# Nanobody swaps against a Bacillales acyl-CoA thioester hydrolase

Target, an acyl-CoA thioester hydrolase from Bacillales: MPLTTTLQVRFNECDGLGHVNNAVYYTYMETARIELFQMLDPEMDLNDWKLIVASTSCEYKSQASFAQWLKVTTEAERIGNSSFTLLHRISDLKTDELIAVGRAVLVHYDYRRQRSLPLTKEMRNTLQSLQLPQ

Starting nanobody, numbered sequentially along the chain: QVQLVESGGRLVQTGGSLRLSCAASGDTFSILLYGWFRQAPGKEREFVAAIFTLSGNTYYADSVAGRFTISRDNAKNTVALQMNSLKPEDTAIYYCAALARIGAGQYKTYWGQGTQVTVSS

The predicted pose of the binder on its target:
Amino acid sequence: MPLTTTLQVRFNECDGLGHVNNAVYYTYMETARIELFQMLDPEMDLNDWKLIVASTSCEYKSQASFAQWLKVTTEAERIGNSSFTLLHRISDLKTDELIAVGRAVLVHYDYRRQRSLPLTKEMRNTLQSLQLPQ
Amino acid sequence: QVQLVESGGRLVQTGGSLRLSCAASGDTFSILLYGWFRQAPGKEREFVAAIFTLSGNTYYADSVAGRFTISRDNAKNTVALQMNSLKPEDTAIYYCAALARIGAGQYKTYWGQGTQVTVSS
Repeated sequence: MPLTTTLQVRFNECDGLGHVNNAVYYTYMETARIELFQMLDPEMDLNDWKLIVASTSCEYKSQASFAQWLKVTTEAERIGNSSFTLLHRISDLKTDELIAVGRAVLVHYDYRRQRSLPLTKEMRNTLQSLQLPQ
Repeated sequence: QVQLVESGGRLVQTGGSLRLSCAASGDTFSILLYGWFRQAPGKEREFVAAIFTLSGNTYYADSVAGRFTISRDNAKNTVALQMNSLKPEDTAIYYCAALARIGAGQYKTYWGQGTQVTVSS
């Protein structure tokens, strides 16, 4: 089942035309990722998880506006040995109109040793639960 | 840098209520979520509750769900934990925590010094 995060567009997130600034969509996706991390490690200690965001991307489909309610759905698109790719869809909460689609590649990483680590069984199990069936 | 200061811990009777407060200062704009954790003597620190700053979503440990409520006052940069129906098992040092962004894809958890809650039978 995909993870869903609901949020409302704030005034300071919009440009002079009343539309959400493109860079702000990355913040919406980041919030959704951190909610996933809370589910994976409720100790709220990302250093123990040792996750690094290696890349993010976003494709803009339509505009969002001040006070609009959005939902961000998150699914695991790919699960590797030490890394995984999350797919984020941002849509209108009421209409399901697609606003943006983004991806984030995360790596299980040991900062002290500066090397990747295999995903744990717990990480893998949680990520598999976020995969859509083919 | 983020600093967190908890307050409100004290001795209460079983069945009683208590409200803890956590004041955040420093680079509070970077904070993505606040949490409460607790540590009883001889036990590992355990998660109690969390609140996300952007979504407002809240999460609770099973042992406190329905009895504790985390809330946030954005204007004052404070986070509160309302604790109702307290049990002796809730006796612990309660810590406020904040997860903050410190760089591109990098995060750090900041901790307060703790406040003691003691629930007598």

All structures here were modelled, and every effect on binding is a prediction drawn from them rather than a measurement.

## Trial 1: glycine 56 to aspartate

Gly56, in the binder's CDR2, had no steady contact with the target. With aspartate there, computed binding went up, and this design became the parent, the one to build on.

Asp56 formed a salt bridge with target Arg10, so the likely benefit was pairing a loop charge that glycine could not. Elsewhere, binder Phe37 and Leu99 picked up packing against target Asn47 and Trp49, and binder Gly105 gained a backbone-to-backbone hydrogen bond with target Val53.

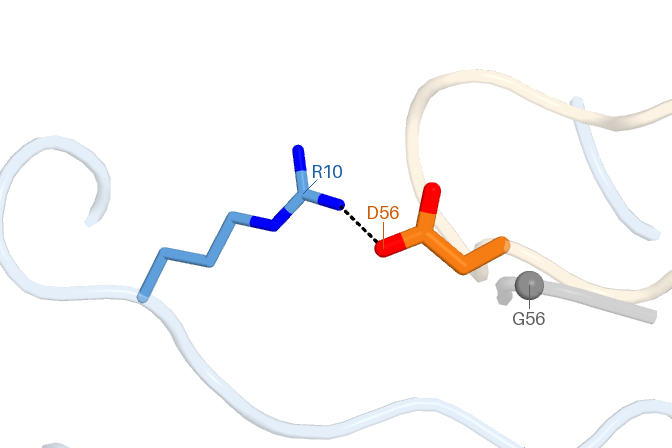
Glycine 56 to aspartate near Arg10, with the old residue in gray, the new side chain in orange and the target in blue. Each close-up shows one of several predicted models, with close polar atoms joined by dashes; the description keeps to bonds found in a majority of the models.

## Trial 2: phenylalanine 52 to tryptophan

Phe52 of CDR2 lay against Ile34, Glu35 and Gln38 on a target helix. The tryptophan variant was predicted to bind worse and was dropped.

Trp52 kept that packing, reached target Met44 and hydrogen-bonded to the Ile34 backbone. However, other contacts shifted: binder Tyr59 traded its hydrogen bond to Glu35 for contacts with target Pro42 and Met44, and binder Leu33 and Phe37 lost packing. The larger ring probably disturbed its neighbors more than it helped.

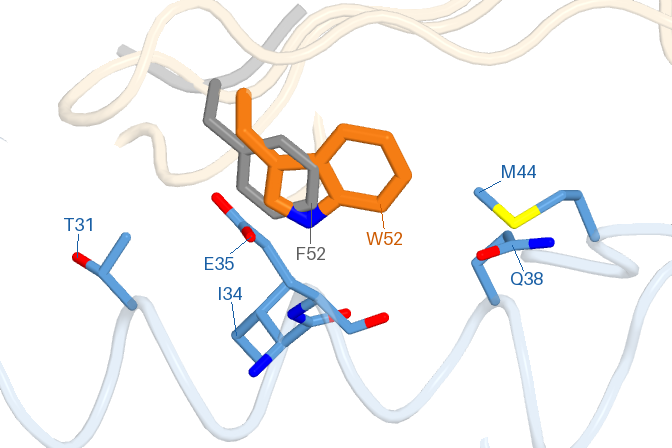
Phenylalanine 52 to tryptophan, with target Ile34, Glu35, Gln38 and Met44.

## Trial 3: leucine 54 to isoleucine

In CDR2, Leu54 rested on target Thr27, Tyr28 and Thr31, while its backbone hydrogen-bonded to target Arg10. Isoleucine brought a predicted gain and was carried forward.

Ile54 had the same partners, and binder Phe37 lost touch with target Asn47, so the contacts do not explain the gain. Branching nearer the backbone may have given a snugger fit.

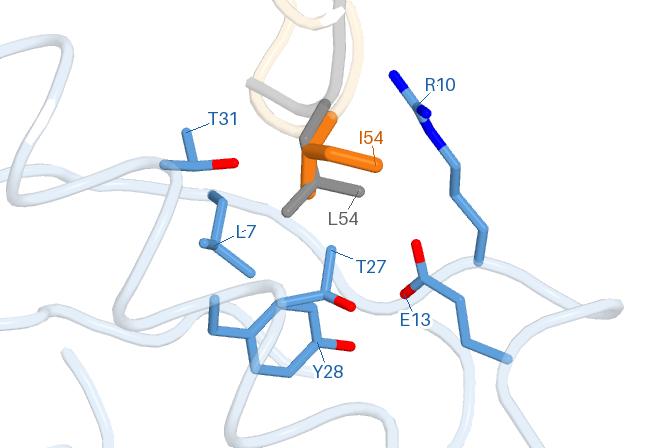
Leucine 54 to isoleucine, with target Arg10, Thr27, Tyr28 and Thr31.

## Trial 4: asparagine 57 to lysine

Asn57 of CDR2 hydrogen-bonded to the backbone of target Thr6, and both packed against and hydrogen-bonded to target Glu35. Computed binding fell sharply with lysine, so the parent stayed.

Lys57 made a salt bridge with Glu35 but gave up the Thr6 bond. Binder Tyr59 lost its hold on Glu35 and target Met39, and binder Gln106 left target Tyr111. A short amide linking strand and helix apparently suited this spot better than a long, flexible cation.

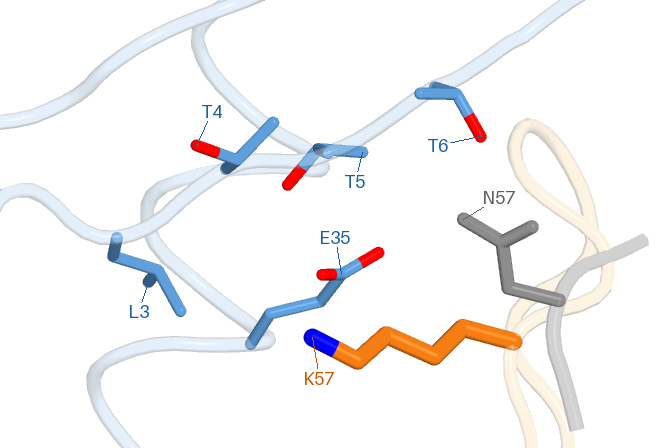
Asparagine 57 to lysine, with target Thr6 and Glu35.

## Trial 5: leucine 33 to arginine

Leu33, in CDR1, only grazed target Ile34 in the parent. The arginine variant was predicted to bind better and took over as parent.

Arg33 hydrogen-bonded to target Gln38 and formed a salt bridge with target Asp45. Binder Thr109 also engaged Asp45, and the binder's framework Arg45 settled against target Leu46. Arginine's reach and charge probably turned an underused position into an anchor.

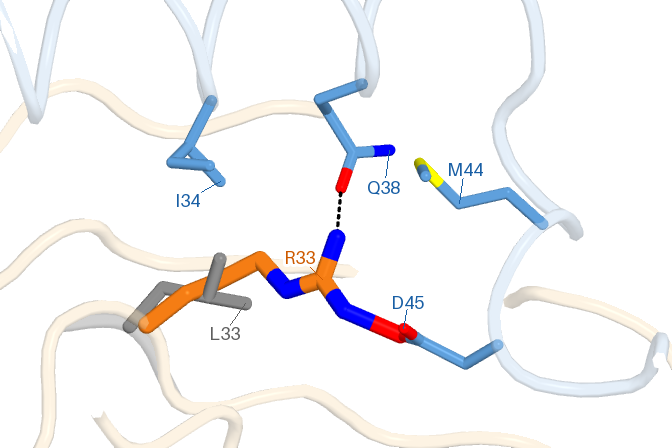
Leucine 33 to arginine, with target Ile34, Gln38, Met44 and Asp45.

## Trial 6: phenylalanine 52 to leucine

The binder's Phe52 still covered target Ile34, Glu35 and Gln38. Leucine caused a large predicted loss and was not kept.

Leu52 touched Ile34 and Glu35 but no longer Gln38. Although binder Arg33 gained contact with Ile34, packing by binder Phe37, Arg45 and Thr109 around target Asp45 and Leu46 disappeared. Together with the tryptophan result, this suggested that the site needed a particular size and shape as well as hydrophobicity.

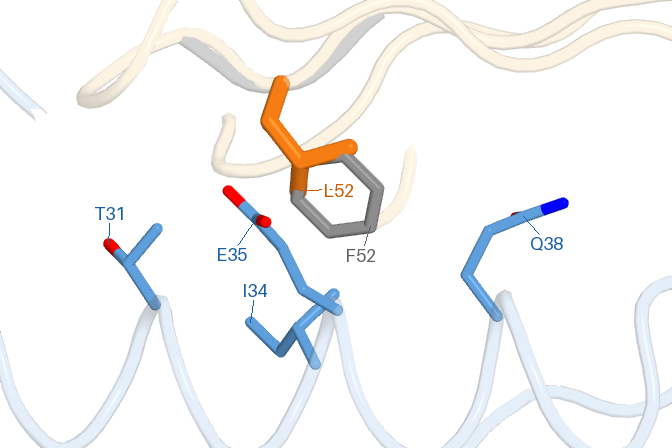
Phenylalanine 52 to leucine, with target Thr31, Ile34, Glu35 and Gln38.

## Trial 7: tyrosine 59 to isoleucine

Tyr59 of CDR2 hydrogen-bonded to target Glu35 and lay across Glu35, Gln38 and Met39. With isoleucine, the design was predicted to bind much worse, and the parent was retained.

Ile59 reached only Gln38. Tyrosine likely did two jobs, covering the helix with its ring and offering a hydroxyl to the carboxylate, and a shorter aliphatic side chain could replace neither.

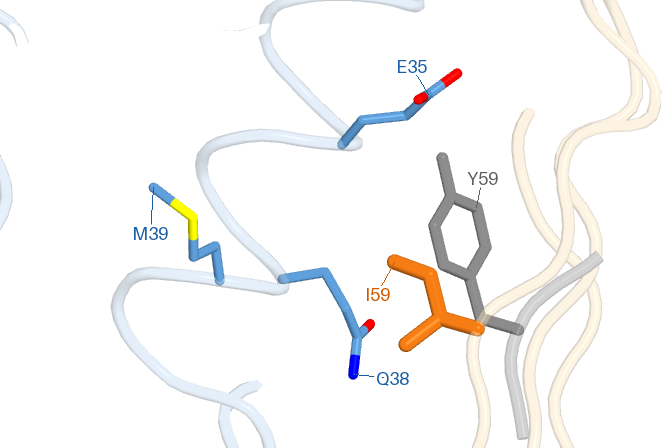
Tyrosine 59 to isoleucine, with target Glu35, Gln38 and Met39.

## Trial 8: isoleucine 54 to glutamate

Binder Ile54 sat on target Thr27, Tyr28 and Thr31, with its backbone bonded to target Arg10. Glutamate sent computed binding far down and was discarded.

Glu54 formed a salt bridge with Arg10, but the old packing and backbone bond vanished. Binder Asp56 lost its own bridge to Arg10, and binder Gln106 lost target Tyr111. In effect, the swap seemed to sacrifice nonpolar packing for a charge pair the parent already had.

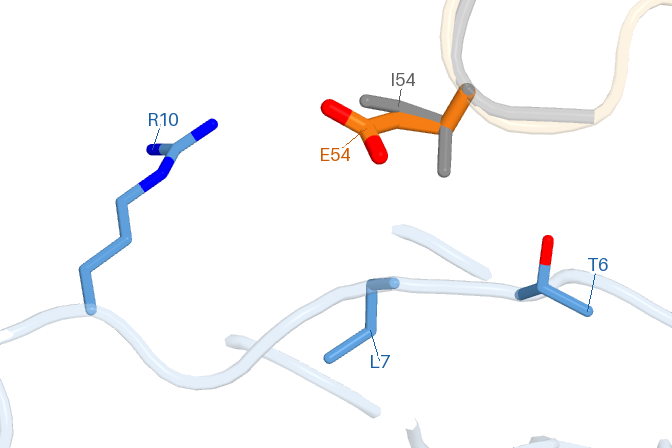
Isoleucine 54 to glutamate, with the old binder laid onto the new pose beside target Thr6, Leu7 and Arg10.

## Trial 9: threonine 53 to glutamate

Thr53 of CDR2 met target Arg10 through a backbone hydrogen bond. Computed binding was essentially unchanged by glutamate, and the parent kept its threonine.

Glu53 preserved the bond and added no salt bridge. The side chain probably mattered little because the backbone made the contact.

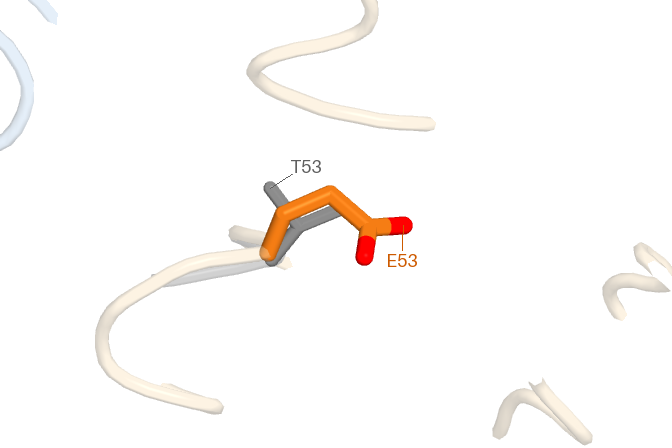
Threonine 53 to glutamate, with no target residue near enough to draw.

## Trial 10: leucine 99 to histidine

Leu99, in CDR3, brushed target Ile34 and Asp45. Histidine gave a predicted loss and was set aside.

His99 packed against target Ile34 and Leu46, but binder Gln106 came away from target Ile52, and binder Trp111 from Asp45. The rigid, more polar ring may have been a poor match for those nonpolar partners and displaced nearby contacts.

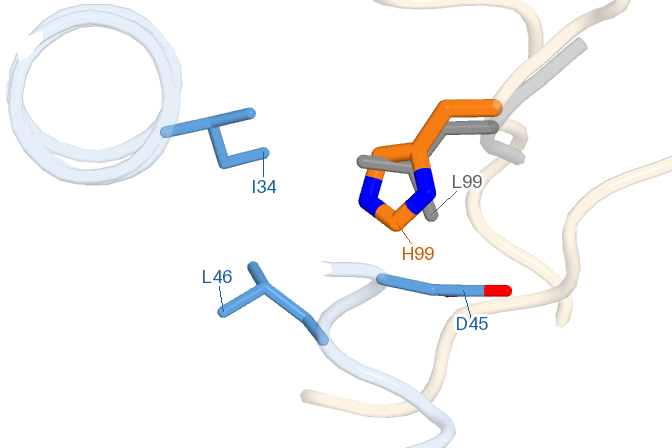
Leucine 99 to histidine, with target Ile34, Asp45 and Leu46.

## Trial 11: phenylalanine 52 to arginine

This swap replaced the binder's ring over target Ile34, Glu35 and Gln38 with a positive side chain. The variant was predicted to bind far worse, leaving the parent in place.

The modelling did not settle on a reliable arrangement of the complex, so no new contacts could be assigned. Plausibly, arginine could not reproduce the ring's fit, even with acidic Glu35 nearby.

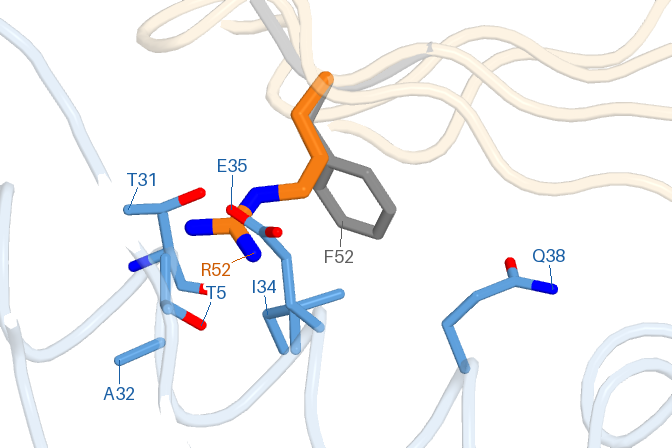
Phenylalanine 52 to arginine, with the variant laid onto the parent's pose near target Ile34, Glu35 and Gln38.

## Trial 12: glycine 105 to aspartate

Gly105 of CDR3 shared a backbone-to-backbone hydrogen bond with Val53 in a target strand. Computed binding went down with aspartate, so glycine stayed.

Asp105 made only glancing contact with Val53. The hydrogen bond was gone, as was the packing of binder Gln106 on target Ile52. Glycine's small size and flexibility probably let the two backbones approach closely.

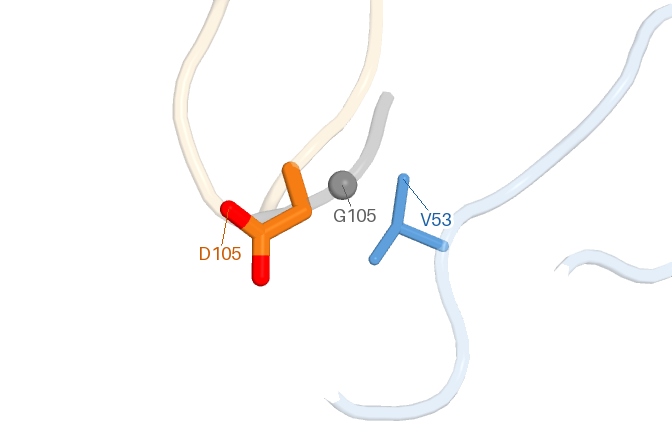
Glycine 105 to aspartate, with target Val53.

## Trial 13: isoleucine 54 to tyrosine

Binder Ile54 combined packing on target Thr27, Tyr28 and Thr31 with a backbone bond to target Arg10. Tyrosine produced a large predicted loss and was not adopted.

Tyr54 kept Thr27 and Thr31 but lost Tyr28 and the Arg10 bond, and the salt bridge from binder Asp56 to Arg10 broke too. The ring likely sat differently from isoleucine and pulled CDR2 out of position.

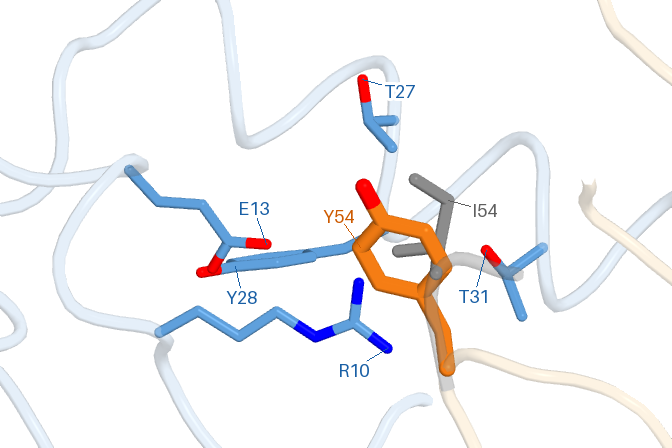
Isoleucine 54 to tyrosine, with target Arg10, Thr27, Tyr28 and Thr31.

## Trial 14: alanine 104 to valine

Ala104, in CDR3, lay just within reach of target Val53. The valine variant was predicted to bind about as well as the parent, which was kept.

Val104 touched Val53 just as lightly. At this edge of the interface, the extra carbons apparently found little to pack against.

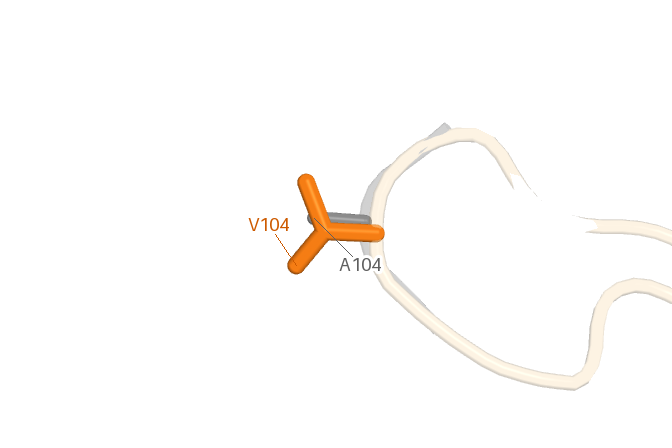
Alanine 104 to valine, with no target residue close enough to show.

## Trial 15: serine 55 to glycine

Ser55 of CDR2 hydrogen-bonded to target Glu35. Glycine lowered computed binding and was not carried forward.

Gly55 merely skimmed target Leu7 and Arg10. The Glu35 bond left with the hydroxyl, and binder Ile54 lost its backbone bond to Arg10, suggesting that serine also helped hold the loop in shape.

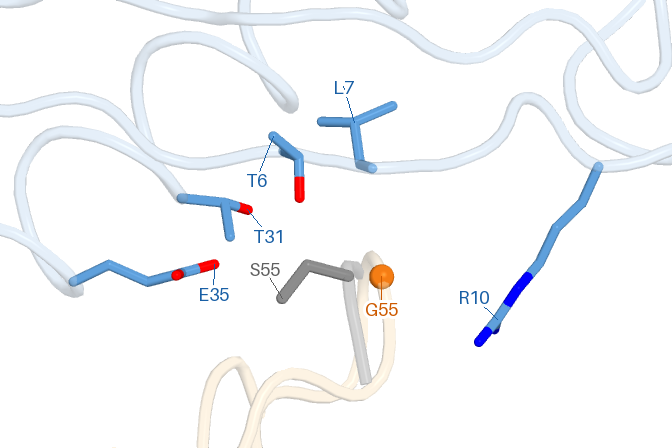
Serine 55 to glycine, with target Leu7, Arg10 and Glu35.

## Trial 16: isoleucine 54 to tryptophan

The parent's Ile54 again supplied the Arg10 backbone bond and the packing on target Thr27, Tyr28 and Thr31. With tryptophan, the design was predicted to bind worse, and isoleucine remained.

Trp54 kept the packing and added target Glu13, but lost the Arg10 bond. The loss was milder than with tyrosine or glutamate, so bulk alone was not the explanation. Unlike those swaps, tryptophan preserved both the Tyr28 contact and binder Asp56's salt bridge, which may have limited the damage.

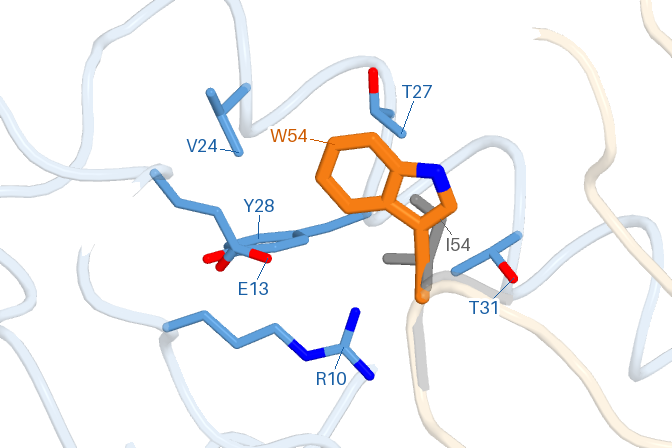
Isoleucine 54 to tryptophan, with target Arg10, Glu13, Thr27, Tyr28 and Thr31.

## Trial 17: serine 55 to tyrosine

The small hydroxyl side chain of binder Ser55 engaged target Glu35. Computed binding dropped steeply with tyrosine, and the parent stood.

Tyr55 abandoned Glu35, packed against target Leu7, Arg10, Glu13, Tyr28 and Thr31, and hydrogen-bonded to Glu13. Meanwhile, binder Leu32, Thr53 and Ile54 lost their contacts with target Glu30, Arg10 and Thr27, respectively. The ring probably made room for itself at its neighbors' expense. As with glycine, losing the Glu35 bond accompanied a predicted loss.

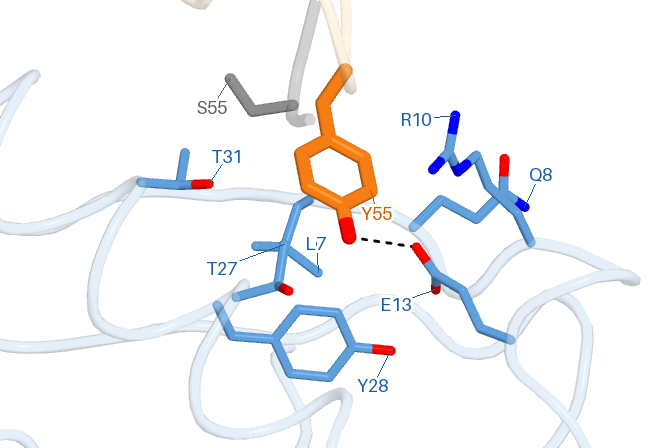
Serine 55 to tyrosine, with target Leu7, Arg10, Glu13, Tyr28 and Thr31.

## The resulting design

The best design came from trial 5 and carried glycine 56 to aspartate, leucine 54 to isoleucine and leucine 33 to arginine. It was predicted to bind far better than the start, with a confidently modelled interface.

Final sequence: QVQLVESGGRLVQTGGSLRLSCAASGDTFSILRYGWFRQAPGKEREFVAAIFTISDNTYYADSVAGRFTISRDNAKNTVALQMNSLKPEDTAIYYCAALARIGAGQYKTYWGQGTQVTVSS

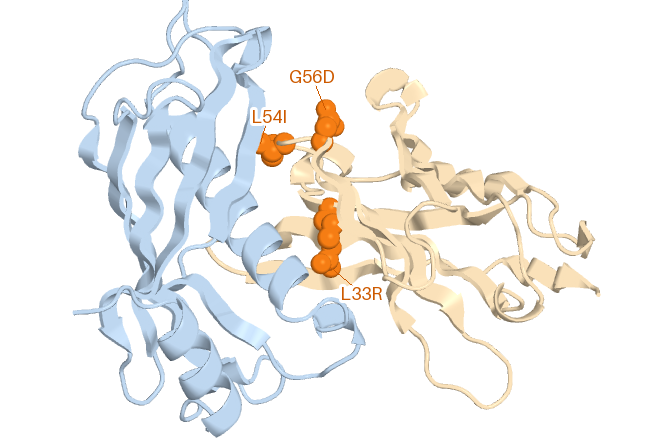
The final complex, with the target in pale blue, the binder in pale orange and the side chains that differ from the start as orange spheres.

## What this target wants from a binder

The predictions favored a closely fitted CDR2 against the target's helical face from Thr27 to Met39. That meant phenylalanine at binder position 52, over Ile34, Glu35 and Gln38, and a compact aliphatic side chain at 54, preferably isoleucine, over Thr27, Tyr28 and Thr31. Target Glu35 was best served by neutral hydrogen-bond donors: binder Ser55, Asn57 and Tyr59.

They also favored opposite charges at previously underused positions, with binder Asp56 facing target Arg10 and binder Arg33 facing target Asp45. In CDR3, Gly105 suited backbone pairing with target Val53, and leucine was preferred to histidine at 99. Binder Arg101 and Tyr107 held target Glu30, and framework residues covered target Asp45 and Leu46, though none of these was varied. Binder positions 53 and 104 each tolerated the one swap tried.

The models argued against resizing the ring at 52, putting aromatics at 54 or 55, and introducing charges at 52, 54, 57 or 105. New contacts, even salt bridges, tended to come with predicted losses when they displaced existing packing or hydrogen bonds.